The target is antibiotic biosynthesis monooxygenase from the Terrabacteria group.

Target sequence: MFVHMSIHHPKPGKSEDLIASMHRFGSALEGAAGLREVHTLKDSRTGKLIGLAIWESEEAFRAGVSAARSAVENDPLEDWEEASEGFWLSKV

Starting nanobody, numbered sequentially along the chain: QVQLQESGGGLVQAGGSLRLSCAASGRTSSRYAIGWFRKAPGKEREFVAAISSNGGNTYYADSVKGRFAFSRDNAKNTVYLQMNSLKPEDTAVYYCVAMKDLGYLSDNPDDYDYWGQGTQVTVSS

Structure prediction before any mutation:
């Protein structure tokens, strides 16, 4: 099991644009080989946005995200978020 | 809108070390993941390493793990690839590359939108 998690810090007034971008990315991942789950989540206490994808393997993750990047590659993310962080997670 | 300038290539004996630098400039260059690919004669472009926009995540090709170390100085908009224990098979033109940091580090050259002009690394026996 391989889990990819991203944390996004939306700029004021830009959460909806950022959510839409994350949804387009998640939709582009649907049907990818080895994808188990994909979710766009919001931290109810801070407003941070979280992308979560659960994969059978890291290899499946890399192939899937490479195929899906065109859905968001032209989005002006620098106008919508202050920062983002990525986590590449294995089950322990 | 991102420009990449490599430096630090050269000739070195096997077992030696080099440090490559890549200066990134442009409107939002600090939001980009930066990587290195290399091209040796008669071979396809090969992924070497990538680093996240904040420097917190790194990813290395198996052929360089334990020998190369990638770091990032966002105050200077520069990344550094420390290459140790160099082998003749590391001889190649090394390209600094950039893609928007979408929360993952890619080993696929097609994901990288910006490419530097390359710097030659030659490792002699």
């Amino acid at each position: 099991m391989f889990v990819h998690m991203s944390i996004h810090h939306p700029k004021p007034g830009k959460s909806e644009d950022l959510i839409a971008s994350m949804h387009r990315f998640g939709s582009a991942l649907e049907g990818a080989a080895g994808l188990r789950e994909v979710h766009t989540l919001k931290d109810s206490r801070t407003g941070k946005l979280i992308g979560l994808a659960i994969w059978e393997s890291e290899e499946a993750f890399r192939a899937g995200v490479s195929a899906a990047r065109s859905a968001v590659e032209n989005d002006p993310l620098e106008d919508w978020e202050e920062a983002s962080e990525g986590f590449w997670l294995s089950k322990v | 809108q991102v420009q990449l300038q490599e430096s630090g290539g050269g000739l070195v004996q096997a077992g030696g070390s080099l440090r490559l630098s890549c200066a990134a400039s442009g409107r939002t260059s600090s939001r980009y993941a930066i990587g290195w690919f290399r091209k040796a004669p008669g071979k396809e472009r090969e992924f070497v390493a990538a680093i996240s926009s904040n420097g917190g995540n790194t990813y290395y090709a198996d052929s360089v793990k334990g020998r190369f170390a990638f770091s990032r100085d966002n105050a200077k908009n520069t990344v550094y690839l420390q290459m140790n224990s160099l082998k003749p098979e590391d001889t190649a033109v090394y390209y600094c590359v950039a893609m928007k940091d979408l929360g993952y580090l890619s080993d696929n050259p097609d994901d990288y939108d910006y490419w530097g002009q390359g710097t030659q690394v030659t490792v002699s026996s």

All structures and binding changes described here are computed predictions, not experimental observations.

## Step 1: Positions 101 and 104

What happens when the binder's CDR3 loop changes aspartate 101 to lysine and tyrosine 104 to tryptophan? The variant ranks lower than the start, which remains the running best. Asp101 only grazes the target's Ser84, while Tyr104 rests against its Phe61 and Val65. The variant cannot be placed reliably, so its contacts offer no explanation.

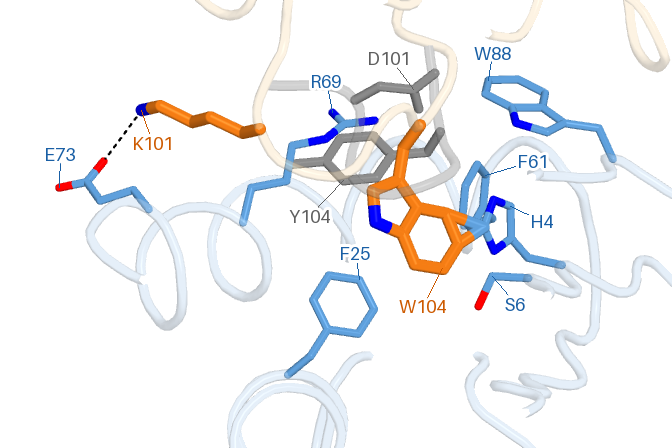
Tyrosine 104 to tryptophan and aspartate 101 to lysine, with old side chains gray, new ones orange, and target residues including Phe25 and Phe61 blue. Throughout, dashed lines are the polar contacts of just the one model drawn; the discussion ignores those that don't recur across predictions.

## Step 2: Positions 57 and 105

How about asparagine 57 to leucine in CDR2, with leucine 105 to valine in CDR3? This is a better predicted binder, and both substitutions carry forward. Position 57 trades a hydrogen bond to the target's Gly86 backbone for packing on its Trp88. Val105 keeps the contact with Trp88 but loses a backbone hydrogen bond to target Arg62.

Elsewhere, binder Asp107 gains a salt bridge with Arg62, and Tyr104 leaves target Phe61. More nonpolar cover for Trp88 may explain the gain, though neither substitution is tested alone.

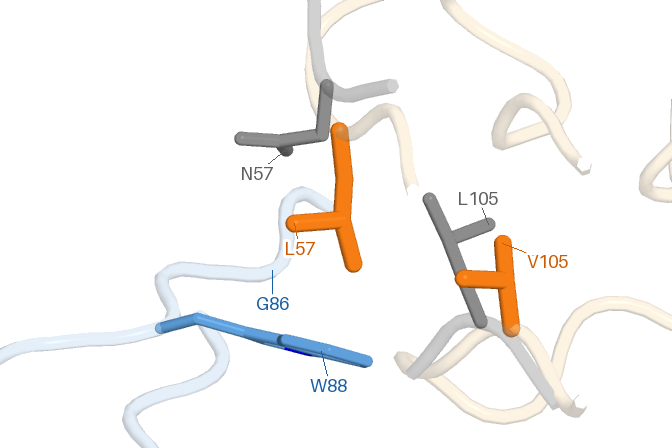
Asparagine 57 to leucine and leucine 105 to valine, with target Gly86 and Trp88.

## Step 3: Positions 101 and 111

What follows from aspartate 101 to tyrosine and aspartate 111 to threonine, both in CDR3? The design ranks far worse than the running best and is dropped. Asp101 has no lasting partner, whereas Asp111 hydrogen-bonds to target Ser66 and packs against Ser66 and Arg69. No dependable pose emerges to show what replaces these contacts.

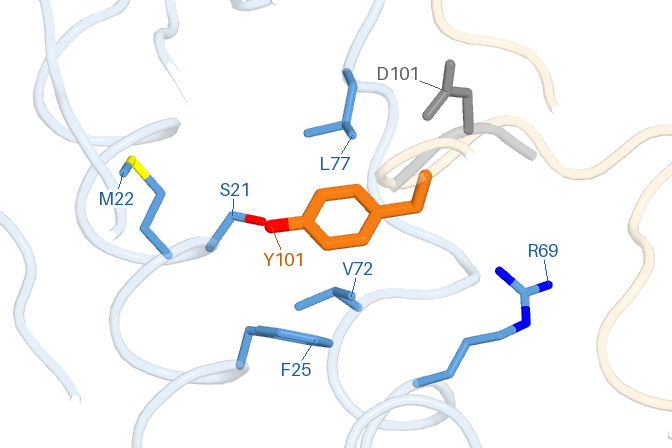
Aspartate 101 to tyrosine, with target Phe25, Arg69, Val72 and Leu77.

## Step 4: Positions 29 and 100

How does the binder respond to serine 29 to glutamate in CDR1 and lysine 100 to arginine in CDR3? It ranks far higher and becomes the running best. Like the lysine, Arg100 hydrogen-bonds to the backbone of target Glu73 and Asp75. It gives up a backbone hydrogen bond to target Arg69 and adds a salt bridge with Glu78, which position 29, previously unengaged, now brushes.

Binder Arg31 gains a backbone hydrogen bond to Glu78 and Tyr104 reaches target Phe25, while the binder's Thr28 lets go of Glu78 and its Met99 and Tyr104 lose contacts with Arg69. Arginine's broad, positive tip plausibly suits this acidic patch, but the credit belongs to the pair.

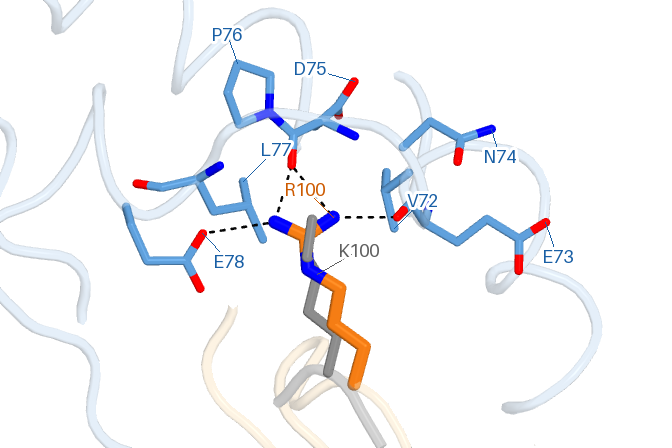
Lysine 100 to arginine, with target Glu73, Asp75 and Glu78.

## Step 5: Positions 100 and 105

What do arginine 100 to lysine and valine 105 to leucine do together? They give a far poorer predicted binder, so neither stays. They alter Arg100's link to the acidic patch and Val105's to target Trp88, and the binding pose becomes uncertain. Both restored residues make contacts in the starting design, so context may matter.

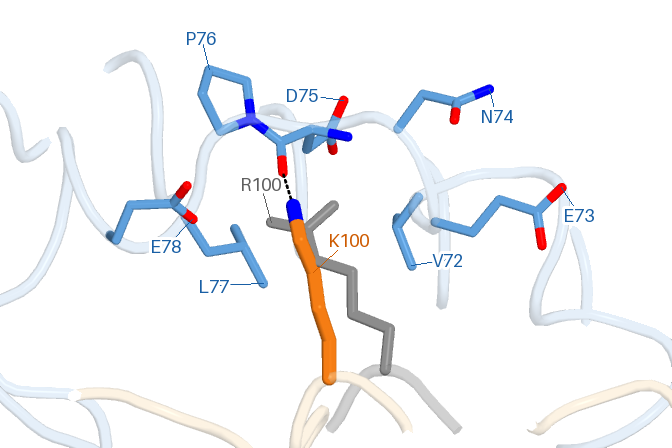
Arginine 100 to lysine, with target Glu73, Asp75 and Glu78.

## Step 6: Positions 54 and 57

In CDR2, what comes of asparagine 54 to serine and leucine 57 to asparagine? The variant ranks far lower and is set aside. Ser54 loses the hydrogen bond to the target's Ser84 backbone. Asn57 regains one to the target's Gly86 backbone but surrenders packing on Gly86, Phe87 and Trp88, and binder Leu102 slips off target Val72. New contacts from binder Asn108 and Asp111 to target Ser66 apparently cannot compensate.

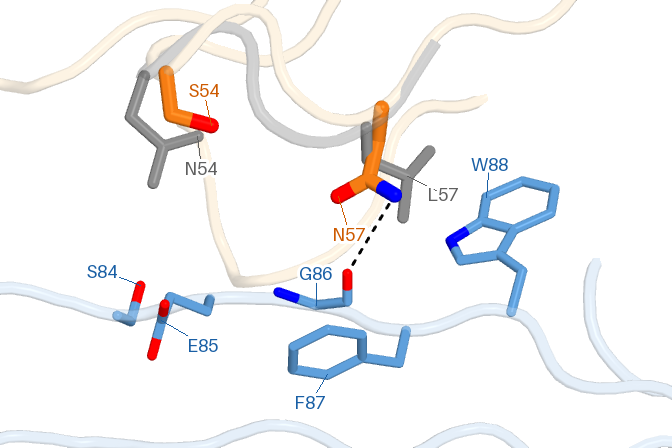
Leucine 57 to asparagine and asparagine 54 to serine, with target Ser84 through Trp88.

## Step 7: Positions 30 and 102

What about serine 30 to proline in CDR1 and leucine 102 to glycine in CDR3? The pair ranks far worse and is discarded. Ser30 merely skims target Glu78, but Leu102 nestles against target Arg69, Val72 and Glu73. Glycine has no side chain to fill that space, and proline restricts the backbone, so either could explain why no convincing pose is found.

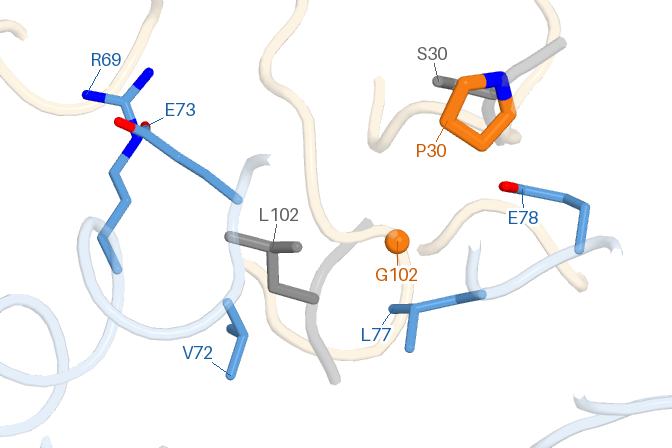
Leucine 102 to glycine and serine 30 to proline, laid onto the earlier design's pose, with target Arg69, Val72 and Glu78.

## Step 8: Positions 57 and 100

Where do leucine 57 to asparagine and arginine 100 to tryptophan leave the design? It ranks far lower, and the running best stands. With no reliable pose, the cause is an inference: asparagine may forfeit leucine's packing on target Gly86, Phe87 and Trp88, and uncharged tryptophan cannot form arginine's salt bridge with target Glu78.

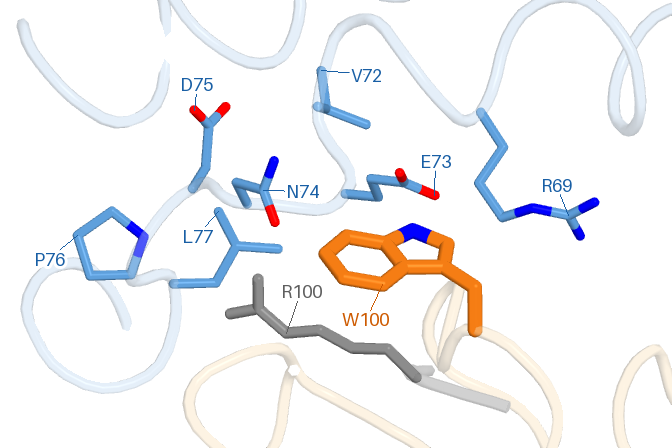
Arginine 100 to tryptophan, with target Arg69, Glu73 and Asp75.

## Step 9: Position 111

What does aspartate 111 to glutamine do? It makes a better predicted binder, the new running best. The hydrogen bond to target Ser66 gives way to packing on that residue and a backbone hydrogen bond to target Arg69. Binder Tyr104 also settles against Ser66. This substitution earns the credit alone, perhaps because a longer, neutral side chain lies more comfortably along the target's helix.

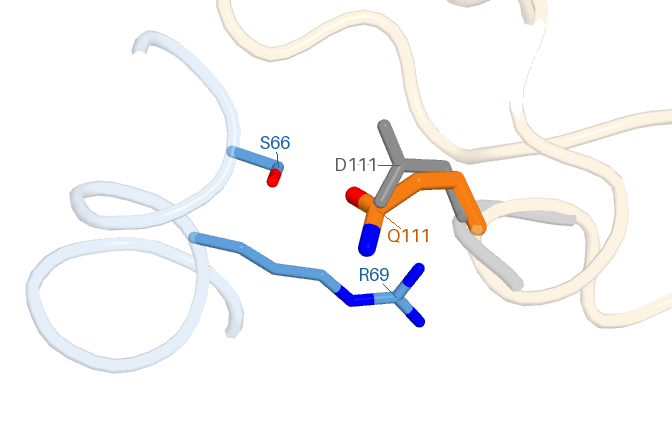
Aspartate 111 to glutamine, with target Ser66 and Arg69.

## Step 10: Positions 101 and 103

How does CDR3 take aspartate 101 to alanine and glycine 103 to alanine? The result ranks far worse and is not kept. Asp101 has no steady partner, but Gly103 hydrogen-bonds through its backbone to target His4. Even a methyl group might crowd that approach, though the variant's placement is too uncertain to tell.

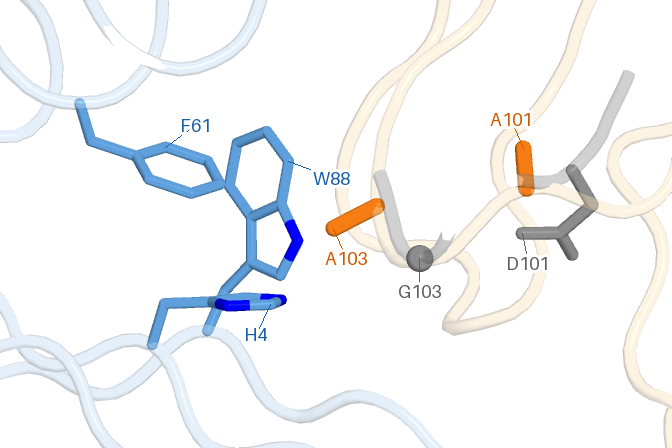
Glycine 103 to alanine and aspartate 101 to alanine, with target His4, Phe61 and Trp88.

## Step 11: Positions 57 and 100

What if leucine 57 to serine accompanies arginine 100 to tryptophan? This far poorer predicted binder is dropped. Leu57's packing on target Phe87 and Trp88 and Arg100's bonds to the acidic patch are both at stake, and no clear pose results. Tryptophan is shared with step 8, but neither step isolates it.

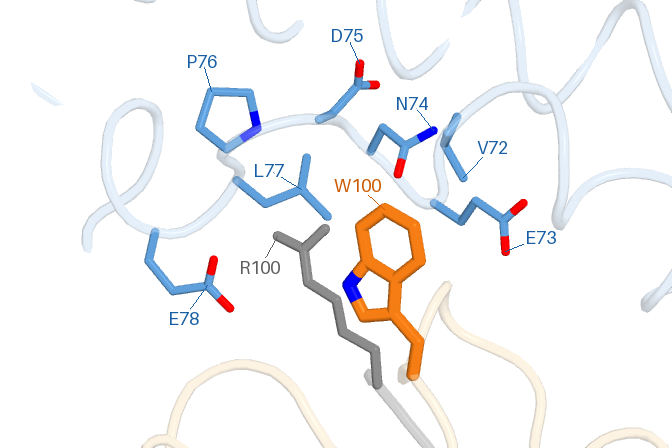
Arginine 100 to tryptophan, laid onto the earlier design's pose, with target Glu73, Asp75 and Glu78.

## Step 12: Positions 103 and 107

How do glycine 103 to aspartate and aspartate 107 to asparagine fare in CDR3? They rank far lower, leaving the running best unchanged. One adds a charged side chain where the backbone meets target His4, and the other removes the charge that pairs with target Arg62. Either might account for the lack of a trustworthy pose.

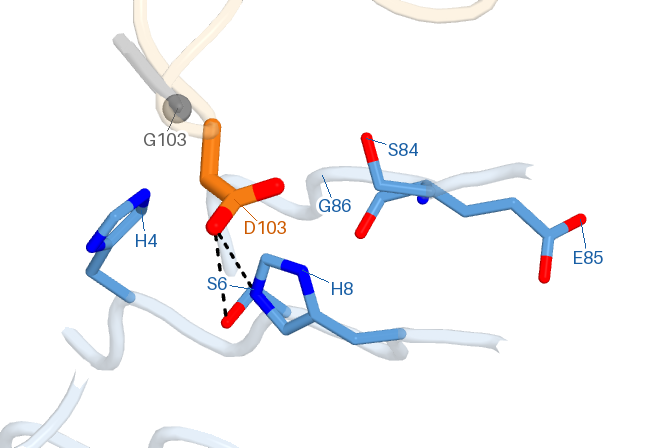
Glycine 103 to aspartate, with target His4, Ser6 and Ser84.

## Step 13: Positions 100 and 107

What is the effect of arginine 100 to lysine with aspartate 107 to phenylalanine? The variant ranks far worse and is left behind. Its position on the target is unresolved, but phenylalanine cannot keep the salt bridge to target Arg62, and lysine offers the acidic patch fewer hydrogen-bond donors.

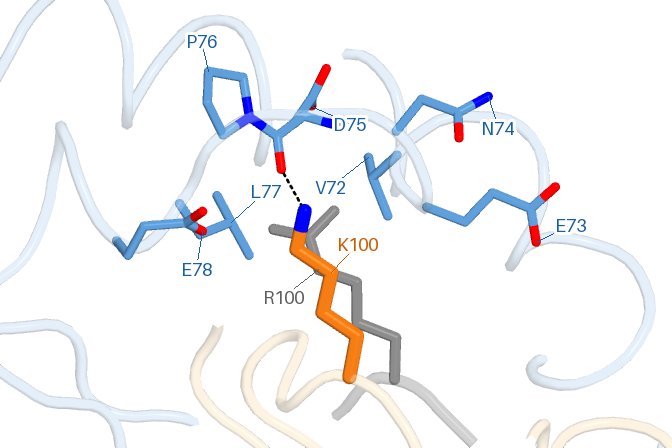
Arginine 100 to lysine, with target Val72 through Glu78.

## Step 14: Positions 104 and 107

What happens with tyrosine 104 to tryptophan and aspartate 107 to glutamate? The design is a far poorer predicted binder, and neither substitution is retained. Trp104 keeps tyrosine's packing on target Phe25, Val65 and Ser66 and adds Arg69. Yet at 107 the salt bridge to target Arg62 fades to a glancing touch, while binder Leu57 and Gln111 lose their packing on target Phe87 and Ser66, respectively. Larger side chains may gain contact locally while disturbing the wider fit.

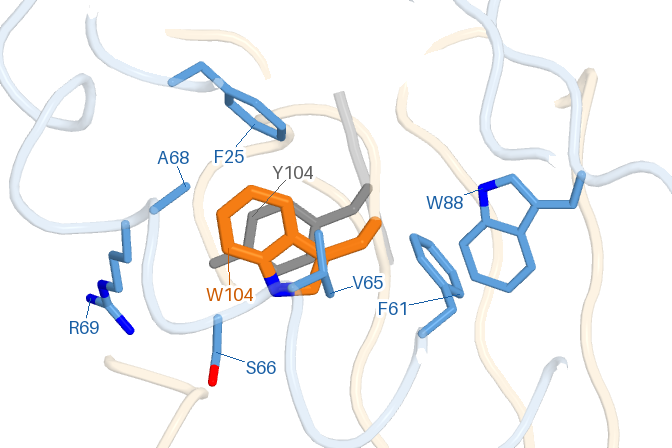
Tyrosine 104 to tryptophan, with target Phe25, Val65, Ser66 and Arg69.

## Step 15: Positions 100 and 111

How do arginine 100 to lysine and glutamine 111 to asparagine compare with the running best? They rank far lower and are dropped. Both preserve chemical character but shorten the side chain, possibly loosening the hold on the target's acidic patch and Ser66. There is no firm pose to confirm this.

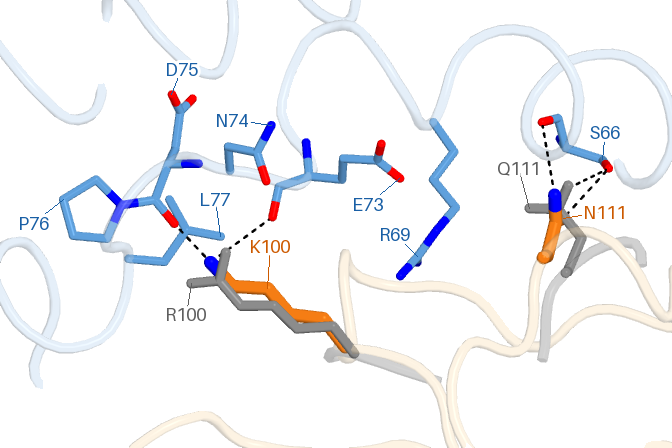
Arginine 100 to lysine and glutamine 111 to asparagine, with target Ser66, Arg69, Glu73 and Asp75.

## Step 16: Positions 31 and 112

What results from arginine 31 to leucine in CDR1 and tyrosine 112 to glutamate in CDR3? The variant ranks far worse and is not adopted. Tyr112 makes no persistent target contact, whereas Arg31 forms salt bridges with target Glu78 and Glu81, which leucine cannot do. That loss is a plausible cause, but the pose is unsettled and position 112 may also matter.

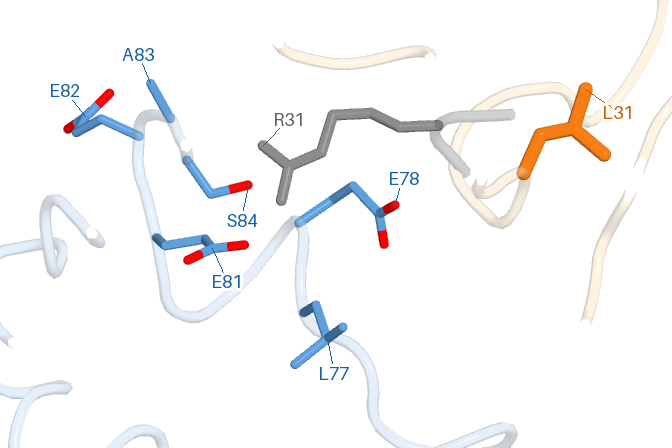
Arginine 31 to leucine, laid onto the earlier design's pose, with target Glu78 and Glu81.

## What the target wants

The best design overall comes from step 9 and is a far better predicted binder than the start, with a confidently modelled interface. It carries Glu29, Leu57, Arg100, Val105 and Gln111.

Final sequence: QVQLQESGGGLVQAGGSLRLSCAASGRTESRYAIGWFRKAPGKEREFVAAISSNGGLTYYADSVKGRFAFSRDNAKNTVYLQMNSLKPEDTAVYYCVAMRDLGYVSDNPDQYDYWGQGTQVTVSS

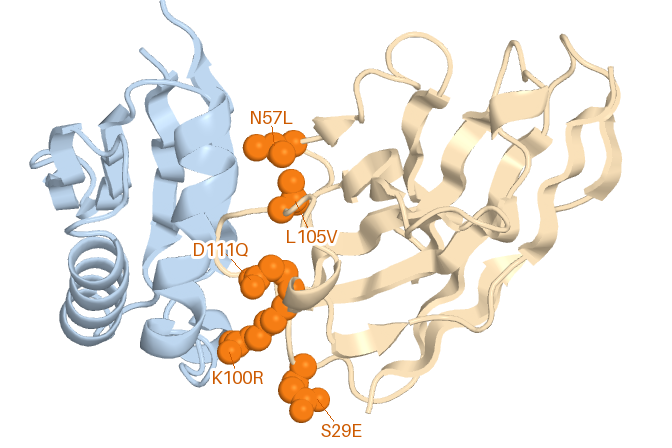
The final complex, with the target pale blue, the binder pale orange, and side chains that differ from the start as orange spheres.

The predictions favor matched charges: binder arginines at 31 and 100 for the acidic stretch around target Glu78, and aspartates at 107 and 113 for target Arg62 and Arg69. They favor nonpolar or aromatic packing, with binder Leu57, Tyr59 and Val105 on target Trp88, Leu102 on target Val72, and Tyr104 on target Phe25 and Val65. Binder Gly103 and Asn54 supply hydrogen bonds to target His4 and the Ser84 backbone, and neutral Gln111 suits target Ser66.

The predictions disfavor replacing either arginine, putting small polar residues at 57, stripping the side chain from 102, adding one at 103, enlarging 104 to tryptophan, or replacing Asp107. Each of these warnings rests on paired substitutions, so none is established for a position alone.